User: An arginine stands out on this target's surface: the starting antibody's light chain meets its positive charge with an aspartate. The target is the nitrate/nitrite response regulator protein from Micrococcales, possibly just one domain of it.
Target sequence: MRAVAGGDAVLAPRVARFVVAHVASSRVGEETVGARHALAQLTDRERDIAGLVAEGLSNADIAQRVYVSEATVKTHLGRVMTKLGLANRVQVALLVERAR
Starting heavy and light variable domains: VH: EVQLQESGPSLVKPSQTLSLTCSVTGDSITNRAWSWIRKFPGNKLEYMGYITGSGSTEYHPSLKSRISITRDTSKNQHYLQLSSVTTEDTATYYCANDSLKYWGEGTLVTVSA VL: DIVLTQSPATLSVTPGDSVSLSCRASQSEDIAVHWYQQKSHESPRLLIKYVATLVSGIPSRFSGSGSGTDFTLSINSVETEDFGMYFCQQDHGSLYTFGGGTKLEIK

Backbone model:
Amino acid sequence: MRAVAGGDAVLAPRVARFVVAHVASSRVGEETVGARHALAQLTDRERDIAGLVAEGLSNADIAQRVYVSEATVKTHLGRVMTKLGLANRVQVALLVERAR
Amino acid sequence: EVQLQESGPSLVKPSQTLSLTCSVTGDSITNRAWSWIRKFPGNKLEYMGYITGSGSTEYHPSLKSRISITRDTSKNQHYLQLSSVTTEDTATYYCANDSLKYWGEGTLVTVSA
Amino acid sequence: DIVLTQSPATLSVTPGDSVSLSCRASQSEDIAVHWYQQKSHESPRLLIKYVATLVSGIPSRFSGSGSGTDFTLSINSVETEDFGMYFCQQDHGSLYTFGGGTKLEIK
């Protein structure tokens, strides 16, 4: 770094290209970190349900997998959507995938 | 690979506040929920409550007036406080992750005059 | 308010015996249970989650079954390392409850 002091930095062109590429990869990391932070609002059971939704399982399939009623699965998924501020299960699946 | 360790006094007098620390390594406490459980003499387990990665808590109704679970994210620790203890609070106290797969070693707390 | 009743309270067996430990829930629906082993001076160890799913690293001689209000942990050919306490735990809602435990001891 050969930049002058103050609030501004002046970078050589080769260094500027490296910084731009590094910032772009950091933006992908920020989206993953943001998704993981959102999922931190969930209990482990809620995360289990959300994970199974992201695998494409129906509520009936989830209910069989975790030995509860389909009504209970709907209740847990509703709590997940409320906590995450999401409108539907597709959005839940997308958030879970982004956190991977 | 997650590891948890309880620490704090082993002897507390009646009417005082029991205070314990759970130190977590191998994961950030902001990533998921964490629980406190105690085991009474006679091998009875009681789930006390949890704290999420975002800091929200929920407590067993029988303890709600006396229990507080807090955290310090910079130290990667969470804390149990139980006020107004009696001899009936004598137990081994465990911290664990929320799915109760990873447990600390437990610490015996005796409440005695 | 879901109560889990484990029976028997104590089960005395010889290594090599096969055993079943019972956990009964006070509520007939929406109950899944998990099973734990706790040996002297150790922390609980998760064996089975969601009634029948064997946790990675747990020997295959352990299995779980059940539905409704009745759940069973089975140990096929008990080994000397298996003696200790066994607890069932339900996760209805966000707060868990535990059964009173079954002590598996050498005859």
Which residues are these, and how is a change in binding judged?

Model: The arginine is target R45, and its partner is light D91, which forms a salt bridge with it. Around it, the heavy chain covers the stretch from R36 to R47, while the light chain reaches D48 and the patch from V66 to T72. Numbering runs sequentially along each chain. All structures here are computed, and so is every effect on binding, judged from how a structure prediction model rates the interface; nothing is measured.

User: Start with heavy CDR-H3, next to target D44. What does the candidate D98N do?

Model: With D98N, the modelled interaction gets stronger, so N98 joins the reference. D98 hydrogen-bonds through its side chain to the backbone of D44, but it also brings one negative charge up to another. N98 keeps that hydrogen bond and the close packing without the charge, and relief from repulsion is a likely reason for the gain. Heavy R32 also comes to rest against target R47.

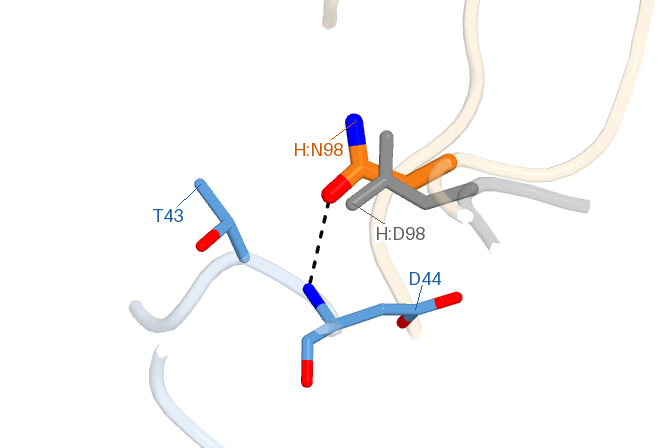
Heavy D98N beside target T43 and D44, with the old side chain gray, the new one orange and the target's residues blue. Only one of the repeated predictions is pictured each time, with dashes for its possible hydrogen bonds; a bond that most other predictions lack is treated as absent in the text.

User: On the light chain, CDR-L3 has a histidine near R45. How does the substitution H92D fare?

Model: H92D leaves the modelled interaction about as strong as before, and the reference keeps H92. The histidine only grazes target R45, and the aspartate only grazes H76, so neither is a firm anchor. Elsewhere, light Y50 gains packing against R45 while heavy R32 loses its packing against R47. Those shifts may roughly cancel.

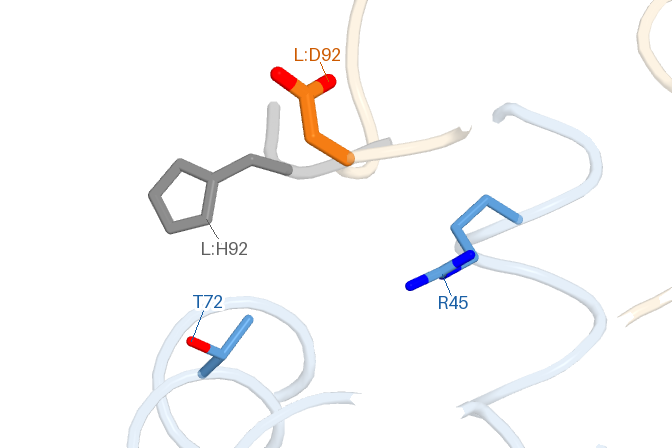
Light H92D, shown with target R45 and T72.

User: The next candidate pairs two substitutions: heavy N31Y in CDR-H1 and light K49T in the framework. What happens?

Model: Together, N31Y and K49T make the modelled interaction stronger, and both enter the reference. N31 offers target R47 a hydrogen bond from its backbone. Y31 keeps that bond and adds a side chain lying against R36 and H37. Light position 49 has no steady target contact before or after. The broad aromatic ring plausibly helps, but this pair alone cannot divide the credit.

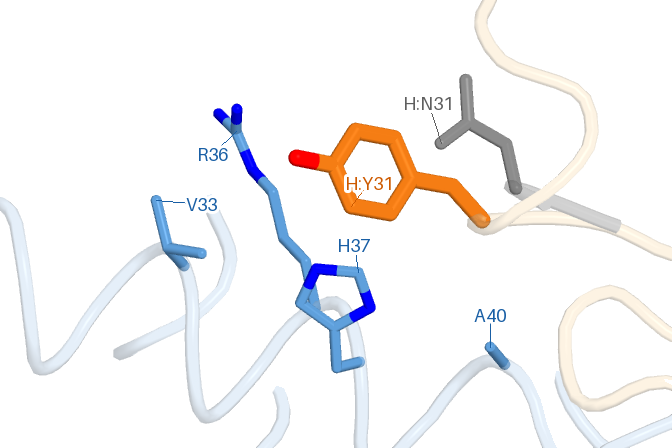
Heavy N31Y from the paired candidate, near target V33, R36, H37 and A40.

User: Light Y50 sits in CDR-L2. What if only its hydroxyl goes, as in Y50F?

Model: The modelled interaction gets weaker with Y50F, so Y50 stays. In the reference, this tyrosine packs against target R45, D48 and V66 and hydrogen-bonds to D48. F50 keeps only the contact with V66, and heavy T52 also loses its packing against Q41. Phenylalanine is still aromatic but cannot make the tyrosine's polar contact, which probably accounts for part of the loss.

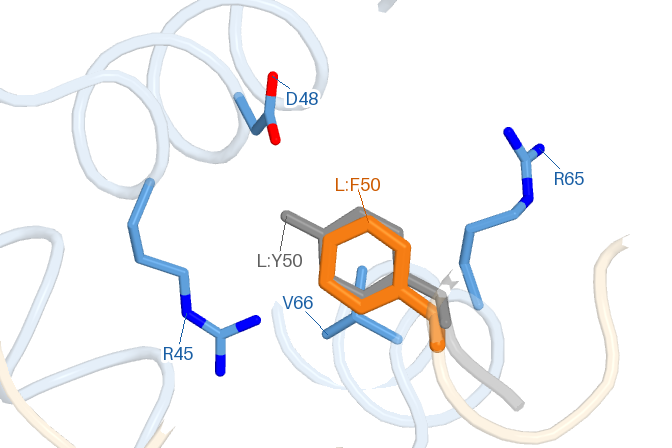
Light Y50F, drawn with target R45, D48, R65 and V66.

User: D48 is acidic, so would a positive charge there do the job? Consider Y50R.

Model: Y50R makes the modelled interaction much weaker, and the reference is unchanged. R50 lies against target V66 and Y67, but the contacts with R45 and D48 disappear, and no salt bridge to D48 takes their place. Bringing a positive charge into the neighborhood of R45 is a plausible cost.

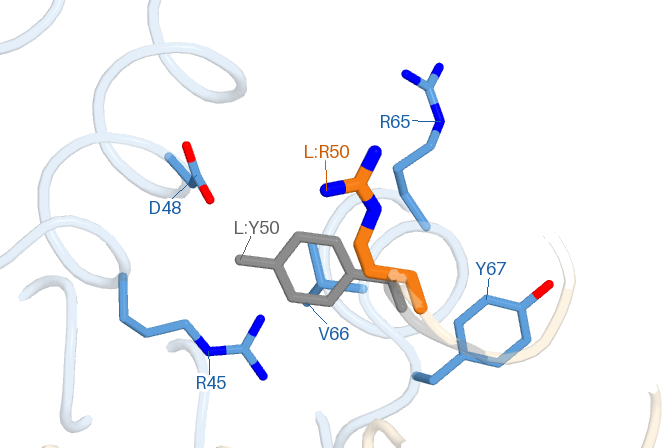
Light Y50R, with target R45, D48, R65, V66 and Y67.

User: Histidine is a smaller ring that can still hydrogen-bond. How about Y50H?

Model: Here too the modelled interaction gets much weaker, so Y50H is not carried forward. H50 touches target V66 and Y67 but loses R45 and D48. The heavy chain suffers as well: Y31 no longer packs against H37, R32 loses its salt bridge with D44, and S99 loses a hydrogen bond to D44. Histidine's shorter reach may be why a ring alone is not enough.

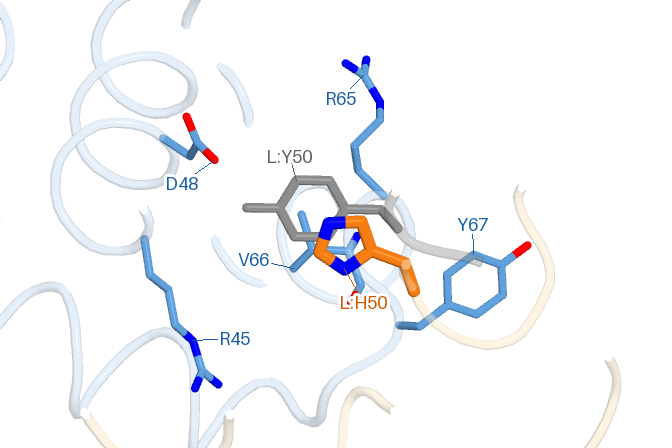
Light Y50H, with target R45, D48, R65, V66 and Y67.

User: Back to heavy CDR-H1. What does Y31P do to the reference?

Model: Much weaker is the verdict on the modelled interaction with Y31P, and Y31 remains. The tyrosine packs against target R36 and H37 while its backbone bonds to R47. For the proline version the model settles on no reliable placement, so there are no new contacts to read. Loss of the large aromatic side chain probably contributes.

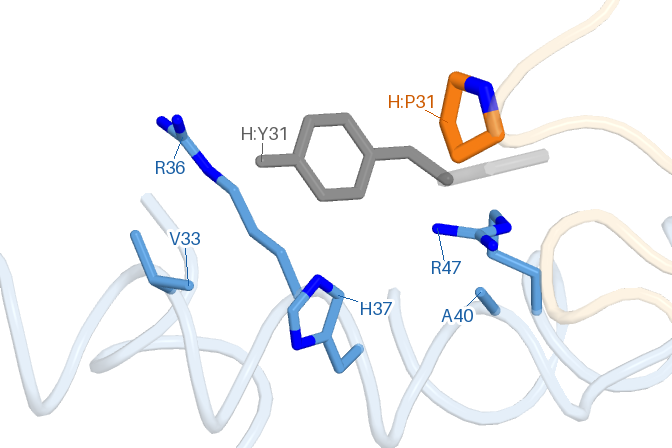
Heavy Y31P, near target V33, R36, H37, A40 and R47.

User: Since heavy N98 lies beside acidic D44, could an arginine do more? Try N98R.

Model: N98R leaves the modelled interaction much weaker, and N98 stays in the reference. The asparagine packs against target D44 and hydrogen-bonds to its backbone; with arginine, the model finds no dependable arrangement. Opposite charge evidently does not rescue this candidate. Arginine's much greater size is a likely problem where the compact asparagine fits.

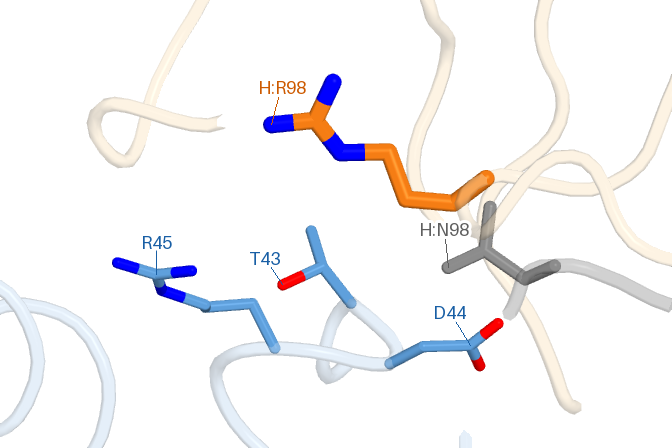
Heavy N98R, with target T43, D44 and R45.

User: Heavy G53 in CDR-H2 has no side chain to speak of. What if it gains a large one, through G53F?

Model: The modelled interaction becomes much weaker with G53F, so the glycine is kept. G53 lies close enough for a backbone-to-backbone hydrogen bond with target A40. The phenylalanine variant has no trustworthy placement, so its own contacts are unknown. A bulky ring probably crowds this close approach.

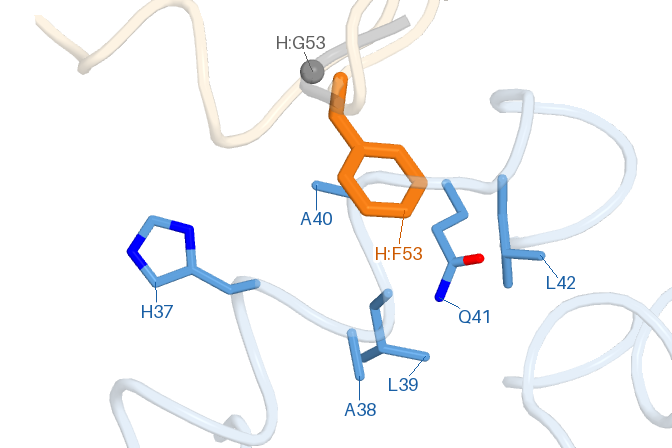
Heavy G53F laid onto the earlier design's pose, near target H37, A38, L39, A40, Q41 and L42.

User: A gentler change, then: V51I in light CDR-L2, which adds just one carbon.

Model: Even so, V51I makes the modelled interaction much weaker, and V51 stays. Valine packs against target Y67, and isoleucine does the same. The contacts therefore don't explain the size of the drop; the small increase in bulk may matter, but nothing listed shows how.

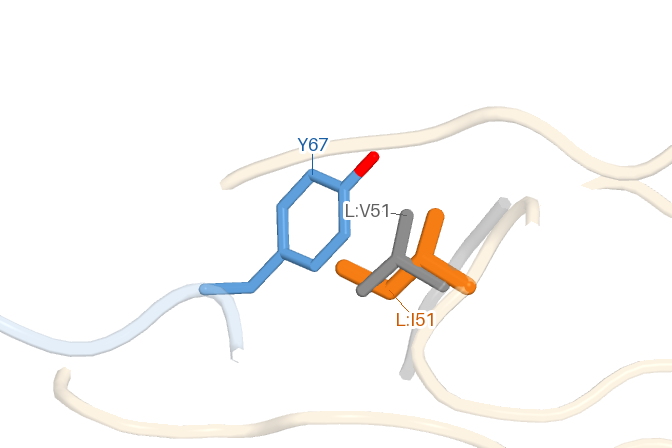
Light V51I beside target Y67.

User: Return to light position 50 with the other long, positively charged side chain. What about Y50K?

Model: Y50K also gives a much weaker modelled interaction, leaving Y50 in the reference. The tyrosine's contacts with target R45, D48 and V66 have no readable replacement, because the model cannot place this candidate reliably. As with arginine, added positive charge near R45 is a reasonable suspect.

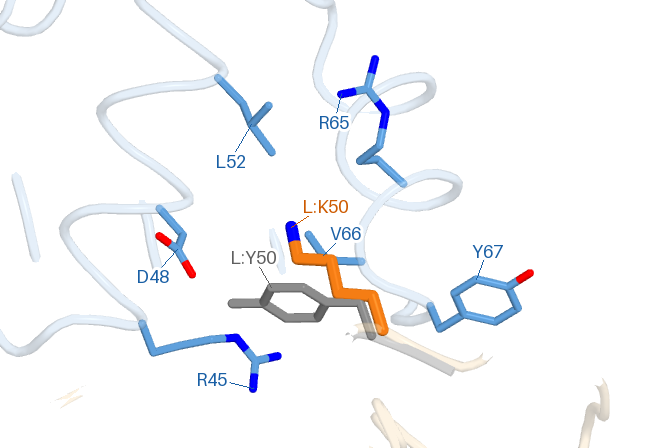
Light Y50K laid onto the earlier design's pose, with target R45, D48, L52, R65, V66 and Y67.

User: What if heavy position 31 loses its side chain altogether, as in Y31G?

Model: The modelled interaction gets weaker with Y31G, and the reference holds. The backbone hydrogen bond to target R47 survives, but the packing against R36 and H37 is gone. Because this substitution stands alone, it supports a real role for the tyrosine's large aromatic side chain. Proline's bigger drop hints at a further problem that the contacts do not identify.

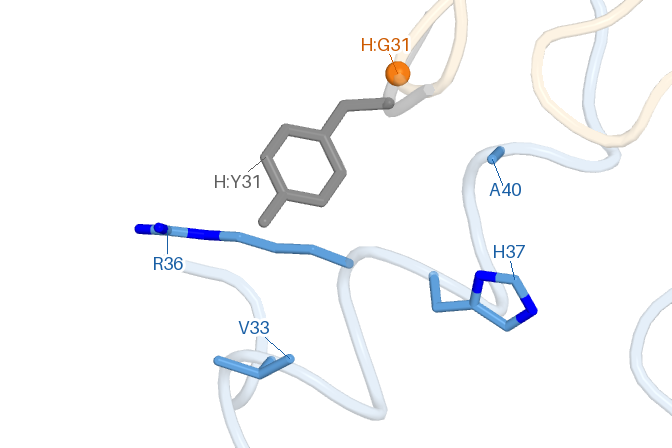
Heavy Y31G, near target V33, R36, H37 and A40.

User: Next door in CDR-H1 is heavy T30. Does the small trim T30S matter?

Model: T30S has hardly any effect: the modelled interaction stays about level, and T30 is retained. The threonine brushes target H37 and A40, and the serine brushes only A40. Both are small and polar, which fits the similar outcome.

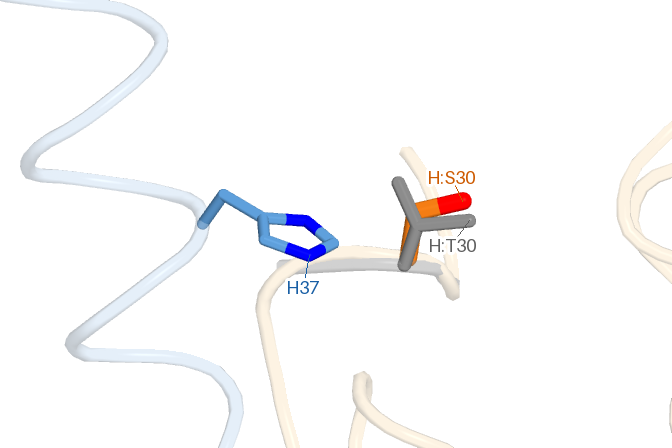
Heavy T30S beside target H37.

User: And a larger, greasy side chain at the same place, T30L?

Model: T30L weakens the modelled interaction, so the reference again keeps T30. Despite its size, L30 only skims target A40, and heavy T52 loses its packing against Q41. Extra nonpolar bulk that finds no firm partner probably suits this spot poorly.

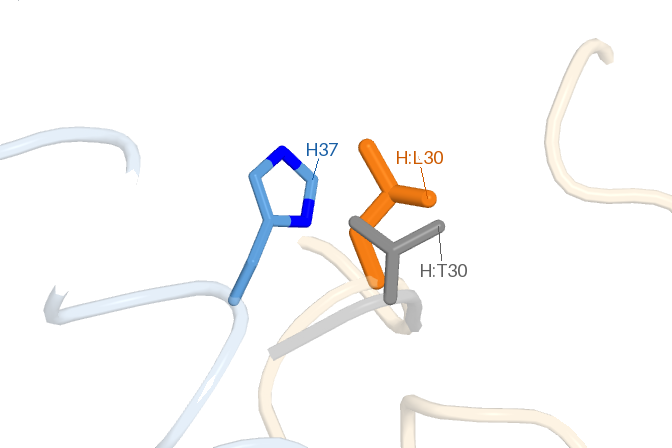
Heavy T30L beside target H37.

User: Now two heavy-chain substitutions at once: Y31N in CDR-H1 and S54D in CDR-H2.

Model: The pair Y31N and S54D makes the modelled interaction weaker, and neither is adopted. N31 keeps the backbone bond to target R47 but loses the packing against R36 and H37. D54 still packs against Q41, yet the backbone-to-backbone bond with A40 is lost, as is R32's packing against R47. Losing the aromatic ring likely contributes, as the glycine candidate suggests; the share due to S54D remains unknown.

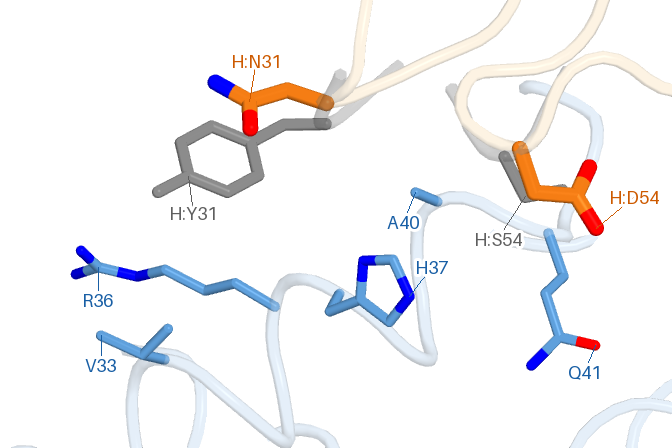
Heavy Y31N and S54D, with target V33, R36, H37, A40 and Q41.

User: What about a residue away from the target? Light Y96, in CDR-L3, could become glutamine: Y96Q.

Model: Y96Q makes the modelled interaction stronger, and Q96 enters the reference. Neither side chain has a steady target contact, so any benefit is indirect. Light D30 now packs against target S69, and light A52 against Y67. The smaller, non-aromatic glutamine may let neighboring parts settle differently, though the contacts do not show how.

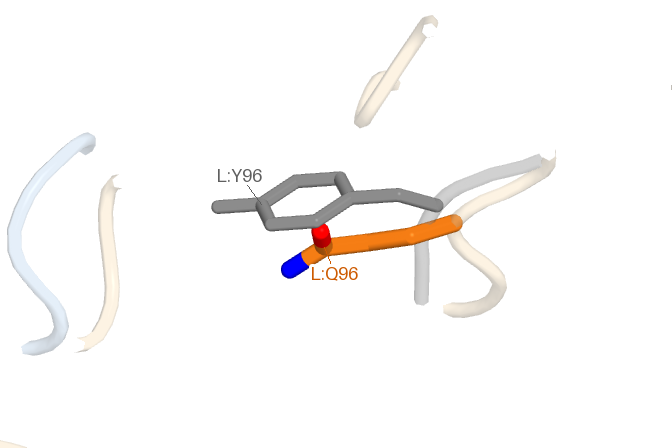
Light Y96Q, with no target residue close enough to be drawn.

User: On that reference, combine two light-chain substitutions: I31P in CDR-L1 and T49K in the framework.

Model: I31P and T49K together weaken the modelled interaction, so I31 and T49 stay. I31 brushes target Y67 and V68, and T49 brushes R45; their replacements hold no steady contact. Light H34 also loses its hydrogen bond and packing with R45. Another positive charge near R45 may contribute, but the two substitutions cannot be separated.

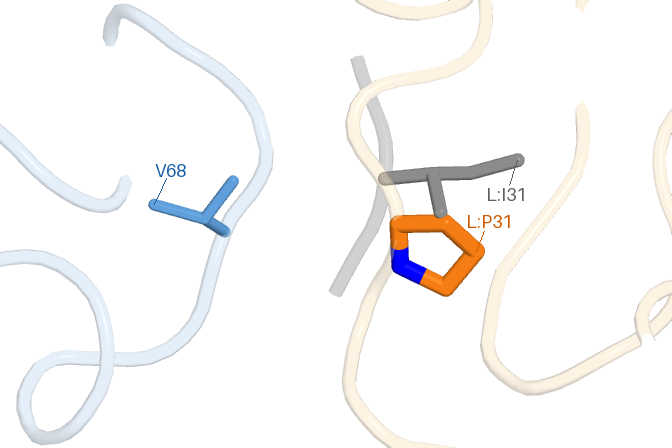
Light I31P from the paired candidate, beside target V68.

User: Which design stands as the overall best, and how does it compare with the start?

Model: It is the reference carrying heavy N31Y and D98N with light K49T and Y96Q. Its modelled interaction is much stronger than the starting design's, and the model is confident in the predicted interface. Whether it really binds is unknown.
Final heavy and light variable domains: VH: EVQLQESGPSLVKPSQTLSLTCSVTGDSITYRAWSWIRKFPGNKLEYMGYITGSGSTEYHPSLKSRISITRDTSKNQHYLQLSSVTTEDTATYYCANNSLKYWGEGTLVTVSA VL: DIVLTQSPATLSVTPGDSVSLSCRASQSEDIAVHWYQQKSHESPRLLITYVATLVSGIPSRFSGSGSGTDFTLSINSVETEDFGMYFCQQDHGSLQTFGGGTKLEIK

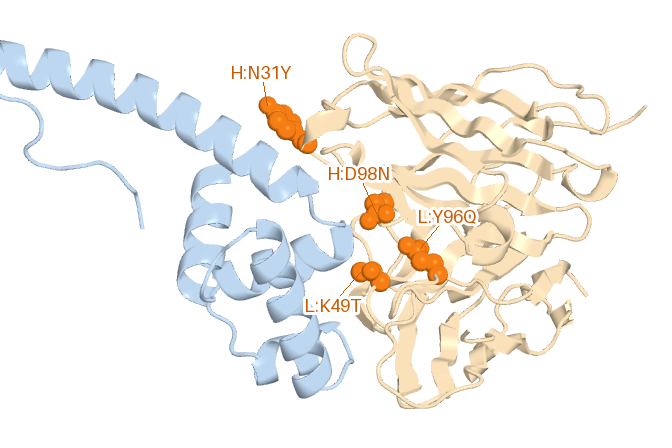
The whole final complex, target pale blue and binder pale orange, with side chains that differ from the start as orange spheres.

User: So what does this target want from a binder?

Model: The predictions favor a large aromatic side chain at heavy 31, lying against target R36 and H37; asparagine, glycine and proline all fare worse there, though asparagine was tested alongside S54D. At heavy 98, beside D44, they favor compact, neutral, polar asparagine over a repelling aspartate or a bulky arginine. Heavy 53 should stay small near A40, and heavy 30 accepts small polar residues but not leucine.

On the light chain, tyrosine at 50 is the clearest demand. It combines an aromatic ring with a polar contact to D48 while packing against R45 and V66. Phenylalanine falls short, and histidine, arginine and lysine fall much further. Valine at 51 is preferred against Y67, for reasons the contacts leave open.

Some contacts in the final model are untested by substitution but worth preserving: light D91's salt bridge with R45, light H34's hydrogen bond to R45, light D30's bonds to S69 and T72, and heavy S99's bonds to D44. Light 92 tolerates histidine or aspartate. Glutamine at light 96 helps indirectly, while the separate effects of light 31 and 49 remain unresolved. Overall, the predictions advise against adding positive charge near R45, bulk near A40 or D44, or negative charge facing D44.